Client: My target is the 30S ribosomal protein S24e from Candidatus Pacearchaeota: MKIQKDFKNDLLGRREIEGFMEHTENPGKEGAKKAVVDFLKVDGNLVVIKRVVGNFGSNVFYVEAYVYDNEDAMKKVEPKPKEKKK

My starting nanobody is: QVQLVESGGGLVQAGDSLRLSCAASGRTFEYSNMGWFRQALGKEREFVAVITASNREQYYTDSVKGRFTISRDNAKNTVYLQMNSLKPEDTAVYYCARVLRVTDNPDEFGTGYNYWGQGTQVTVSS

Predicted starting complex, target first:
Amino acid sequence: MKIQKDFKNDLLGRREIEGFMEHTENPGKEGAKKAVVDFLKVDGNLVVIKRVVGNFGSNVFYVEAYVYDNEDAMKKVEPKPKEKKK
Amino acid sequence: QVQLVESGGGLVQAGDSLRLSCAASGRTFEYSNMGWFRQALGKEREFVAVITASNREQYYTDSVKGRFTISRDNAKNTVYLQMNSLKPEDTAVYYCARVLRVTDNPDEFGTGYNYWGQGTQVTVSS
Repeated sequence: MKIQKDFKNDLLGRREIEGFMEHTENPGKEGAKKAVVDFLKVDGNLVVIKRVVGNFGSNVFYVEAYVYDNEDAMKKVEPKPKEKKK
Repeated sequence: QVQLVESGGGLVQAGDSLRLSCAASGRTFEYSNMGWFRQALGKEREFVAVITASNREQYYTDSVKGRFTISRDNAKNTVYLQMNSLKPEDTAVYYCARVLRVTDNPDEFGTGYNYWGQGTQVTVSS
């Protein structure tokens, strides 16, 4: 994984990450989270993957992610998913 | 949510070995850095060792380097601390912990979290 942008947002208590990763097919949000956790040595429970975008004919994927300082910071900013009864 | 249960503590003699285990519940173990801390009577809790979630990097406090080894088994959701050549100075309650960020400053490892285990007593007699 190569980091292109790593911006510390002190107001929201998070790092705002843009980078690239190589993968044989689209890694999905879970694959991108594993790559971010592995590279940055952060707790993956505090990682929110915003976007994973591929280029046609390439094994290089663009990743946007937020890495929160703690769960309180994440809860204040990220919307809670509604509970589902299915 | 992660619950941490330490085991493997006991009374041993100086020079002995002991292996601590920490069983973690929850599906997020593979994404978490895990560490061991200890608290001797009348002292503050101090960092002992940490292992990263996926790179398998390990860091140790200086007093245990070469004697202690941290490892993890993600299939069993378990982290271990192998303690060799134990000294009376190693006597403490040992705590397993989730470590949010691994840096070269261990003072930051335990901050702001309540994912500590109950602890397991290790007593090393001379």

How does it sit?

Consultant: All structures and binding verdicts here come from computation, not measurement. Numbering is sequential along each chain. In CDR3, Leu100 and Val102 pair backbones with the target's loop residues Asp43 and Lys41, while Arg98 forms salt bridges to target Asp43 and Glu71. CDR2 gathers around that same lysine. In CDR1, Tyr31 lies against the target's helical Lys33 and Lys34. This design is our first template.

Client: What about tyrosine in place of the binder's Glu30, with asparagine in place of Ser32?

Consultant: That mutant ranks worse. Glu30 only grazes target Lys34, but Ser32 hydrogen-bonds to target Asp43 and Asn45. Asparagine may crowd that spot, though the mutant has no reliable pose to confirm it.

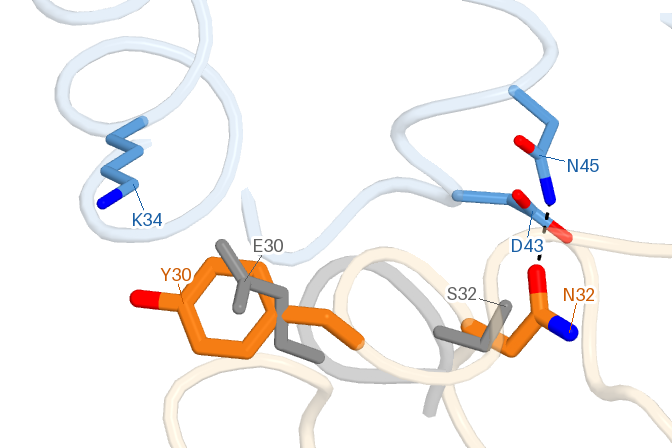
Tyrosine in place of Glu30 and asparagine in place of Ser32, old side chains gray and new orange, with target Lys34, Asp43 and Asn45 blue. Dashes in these pictures mark polar contacts in a single prediction; only those that persist from model to model count as bonds in the text.

Client: Aspartate in place of Arg98?

Consultant: Computed binding goes down. The pose is uncertain, but an acid replacing the salt-bridge partner of target Asp43 and Glu71 probably repels both.

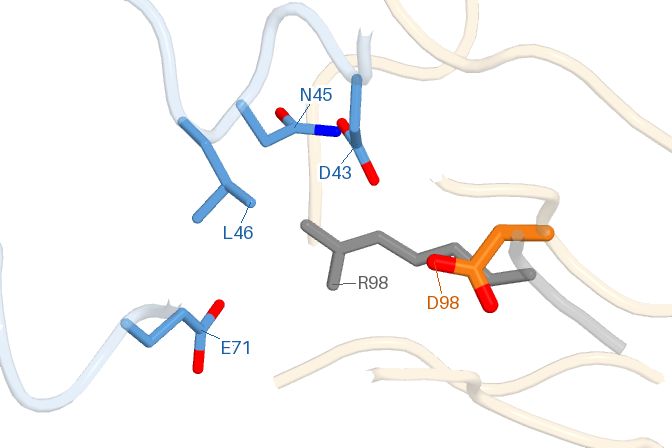
Aspartate in place of Arg98, with target Asp43 and Glu71.

Client: Aspartate in place of the binder's Glu30, and histidine in place of Tyr113?

Consultant: The ranking hardly moves, so the template stays. Asp30 gives up a faint touch on target Lys34, while His113 rests against target Asn70, where tyrosine has no steady hold.

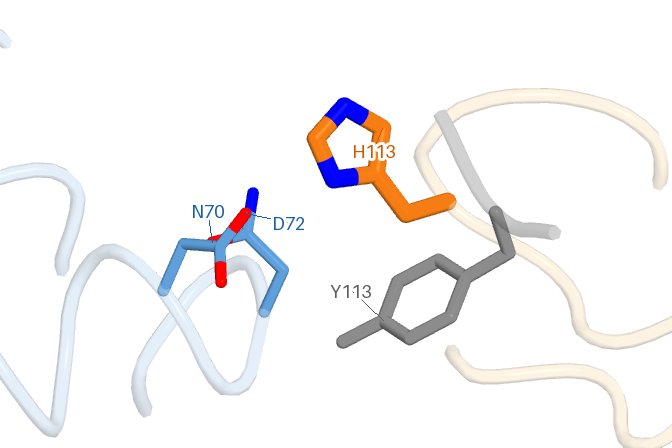
Histidine in place of Tyr113, with target Asn70 and Asp72, the old binder overlaid on the new pose.

Client: Arginine in place of Leu100?

Consultant: The modelled interaction gets weaker. Leucine nestles against target Asp43 and Leu46, a patch that probably suits a long, charged side chain poorly. The mutant cannot be placed with confidence.

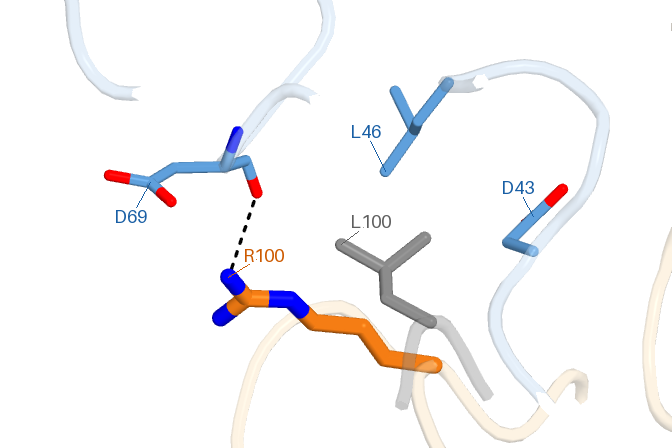
Arginine in place of Leu100, with target Asp43, Leu46 and Asp69.

Client: Valine in place of Thr28?

Consultant: It ranks about level and is not kept. Threonine hydrogen-bonds to target Asn45, and valine does so through its backbone, so the hydroxyl seems dispensable.

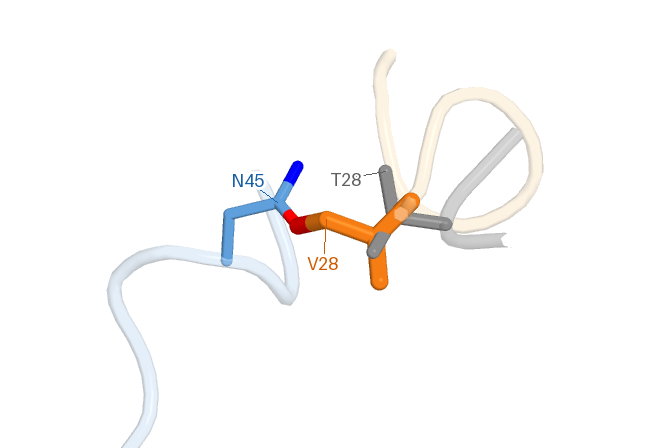
Valine in place of Thr28, with target Asn45.

Client: Leucine in place of Tyr31, and glycine in place of Asn55?

Consultant: This ranks better and becomes the template. Leucine loses tyrosine's hydrogen bond to target Glu30, but still lies against target Lys33 and Gly44 and keeps the backbone bond to the latter. Position 55 has no steady contact either way, yet neighbouring Arg56 gains a salt bridge to target Asp38. Either edit could be responsible.

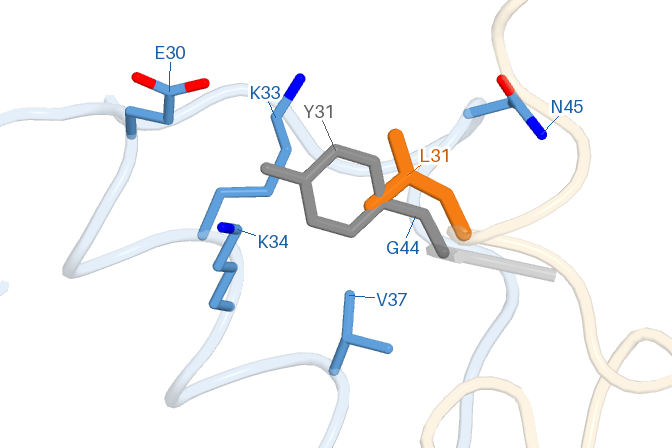
Leucine in place of Tyr31, with target Glu30, Lys33, Lys34 and Gly44.

Client: Arginine in place of Thr52, and threonine in place of Ala53?

Consultant: Computed binding drops sharply, and no dependable pose emerges. The original residues just brush target Lys41 and Val37, respectively. Larger ones may not fit, and arginine would bring positive charge near the lysine.

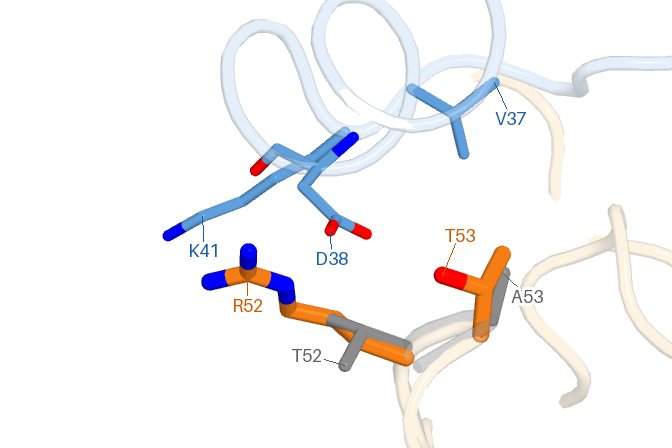
Arginine in place of Thr52 and threonine in place of Ala53, overlaid on the earlier pose, with target Val37, Asp38 and Lys41.

Client: Leucine in place of Thr28, and arginine in place of Ser32?

Consultant: The pair ranks lower. Both original residues hydrogen-bond to target Asn45, and Ser32 also to Asp43. Bulk may outweigh any attraction between arginine and that aspartate, but the new contacts are unresolved.

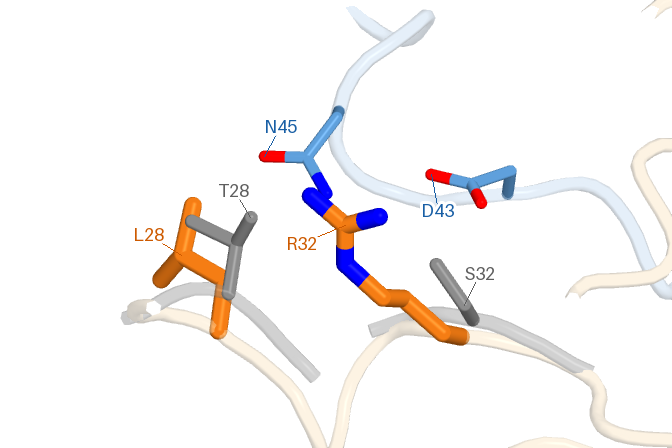
Leucine in place of Thr28 and arginine in place of Ser32, with target Asp43 and Asn45.

Client: Glycine in place of Ser32, and aspartate in place of Asn33?

Consultant: These are expected to reduce affinity greatly. The pose is unclear, but glycine lacks serine's hydroxyl, and aspartate lacks the amide that probably donates Asn33's hydrogen bond to the backbone of target Lys41.

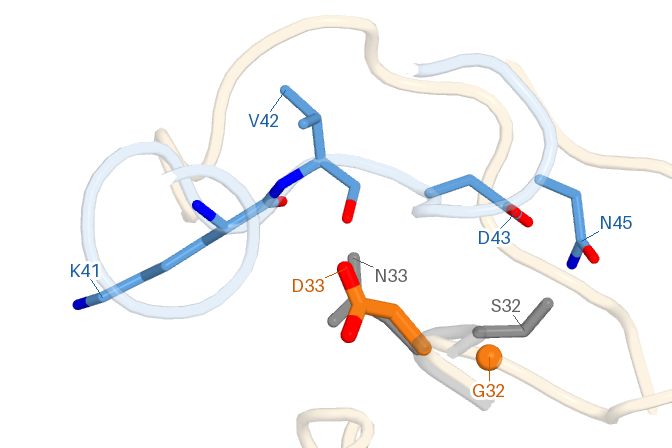
Glycine in place of Ser32 and aspartate in place of Asn33, overlaid on the earlier pose, with target Lys41, Asp43 and Asn45.

Client: Alanine in place of Ser32, and leucine in place of Arg56?

Consultant: Computed binding goes up, making this the template. Alanine forfeits serine's hydrogen bonds and merely skims target Asp43. Leucine loses the bridge to target Asp38, and Arg98 loses its own to Glu71. In exchange, binder Thr52 and Ser54 settle against target Lys41 and Asp38, and binder Glu30 gains a backbone hydrogen bond to target Lys34. The loops may seat better, though neither edit can be credited alone.

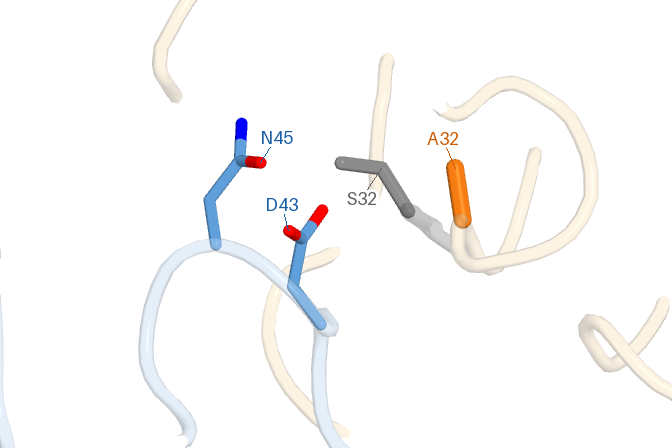
Alanine in place of Ser32, with target Asp43 and Asn45.

Client: Valine in place of Thr28, plus valine in place of Asn114?

Consultant: That ranks far worse, with no trustworthy pose. Thr28 bonds to target Asn45, while Asn114 lightly touches target Asp43 and Glu71. Since Val28 alone is neutral on the first template, suspicion falls on Val114, a nonpolar group beside two acids.

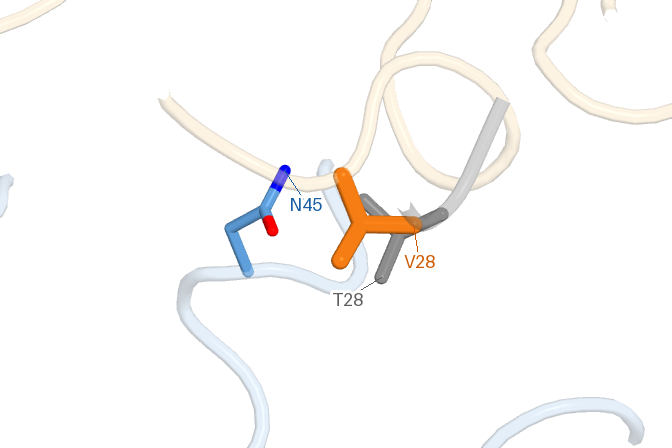
Valine in place of Thr28, with target Asn45.

Client: Valine in place of Thr52, and phenylalanine in place of Tyr59?

Consultant: The modelled interaction gets much weaker. Both positions loosen their contact with target Lys41, and binder Leu31 slips off target Lys34 and Val37. Each edit removes a hydroxyl, suggesting that Lys41 prefers polar neighbours.

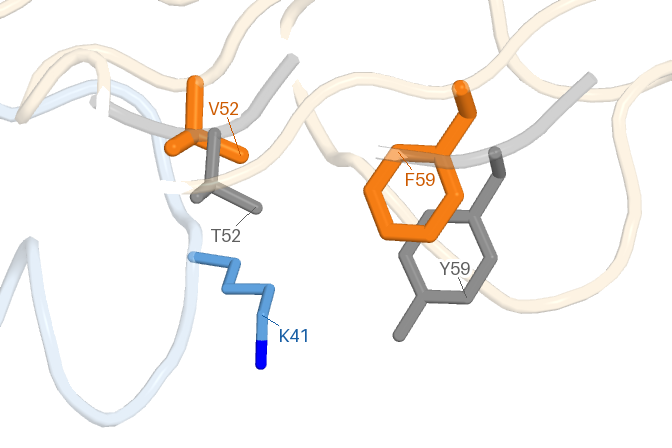
Valine in place of Thr52 and phenylalanine in place of Tyr59, with target Lys41.

Client: Tryptophan in place of Phe109?

Consultant: It is expected to enhance affinity, and joins the template. Neither ring contacts the target steadily, so the contacts do not explain the gain. Tryptophan might support the shape of CDR3.

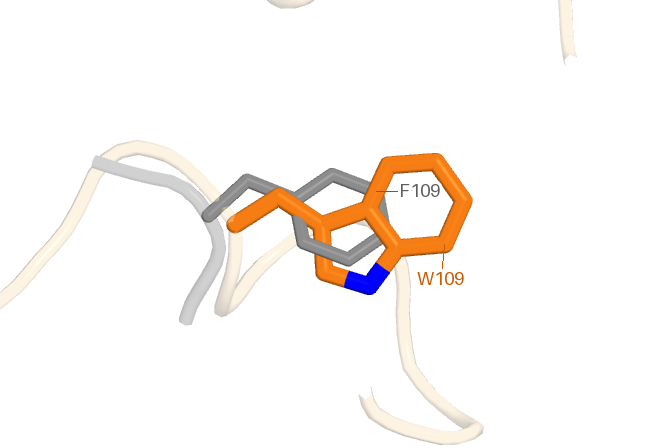
Tryptophan in place of Phe109, with no target residue close enough to draw.

Client: On this template, arginine in place of Leu100?

Consultant: The mutant ranks far lower and has no convincing pose. Leucine's backbone bond to target Asp43 and nonpolar contact with Leu46 again appear hard to replace.

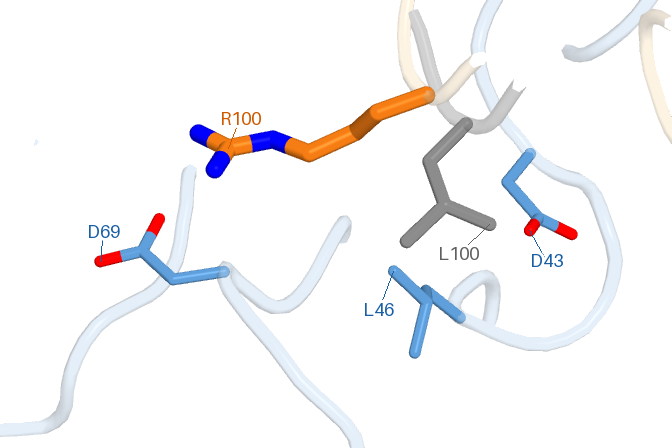
Arginine in place of Leu100, with target Asp43, Leu46 and Asp69.

Client: Isoleucine in place of Val102?

Consultant: Computed binding goes down steeply. Isoleucine keeps the backbone bond and packing with target Lys41, but binder Glu30, Leu31 and Ser54 lose contacts with the target's Lys34, Val37 and Asp38. One extra carbon may tip the binder away from that helix.

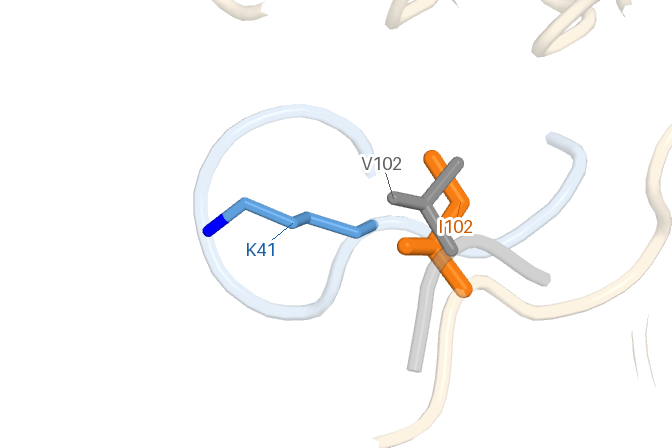
Isoleucine in place of Val102, with target Lys41.

Client: Isoleucine in place of Val102, together with asparagine in place of Gly110?

Consultant: This too ranks far worse than the template. Position 110 has no steady contact before or after. The same helix contacts disappear, although Arg98 regains its bridge to target Glu71, so isoleucine is the likely cause.

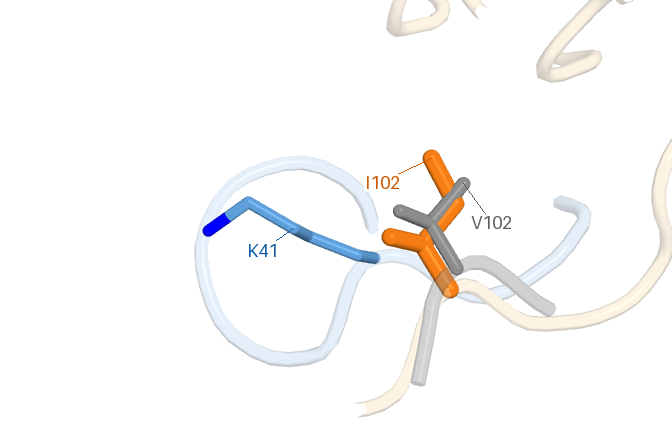
Isoleucine in place of Val102 in the double mutant, with target Lys41.

Client: Which design comes out best?

Consultant: The one carrying Leu31, Ala32, Gly55, Leu56 and Trp109. It ranks far better than the start, with a moderately confident predicted interface: QVQLVESGGGLVQAGDSLRLSCAASGRTFELANMGWFRQALGKEREFVAVITASGLEQYYTDSVKGRFTISRDNAKNTVYLQMNSLKPEDTAVYYCARVLRVTDNPDEWGTGYNYWGQGTQVTVSS

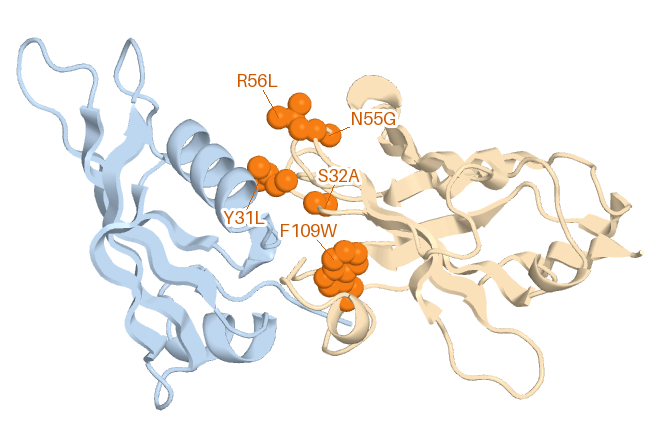
The final complex, target pale blue and binder pale orange, with side chains that differ from the start as orange spheres.

Client: What does this target want from a binder?

Consultant: The predictions favor backbone pairing with the target loop from Lys41 to Gly44, through leucines at binder positions 31 and 100 and valine at 102. They favor Arg98 facing target Asp43, and polar Asn33, Thr52, Glu57 and Tyr59 around target Lys41. Alanine suits position 32, at least alongside Leu56, and tryptophan suits 109. They disfavor an acid at 98, arginine at 100 and even slightly more bulk at 102. Less certainly, since those edits come in pairs, they also argue against larger residues at 32, 52 or 53, aspartate at 33, valine at 114, and stripping the hydroxyls around target Lys41.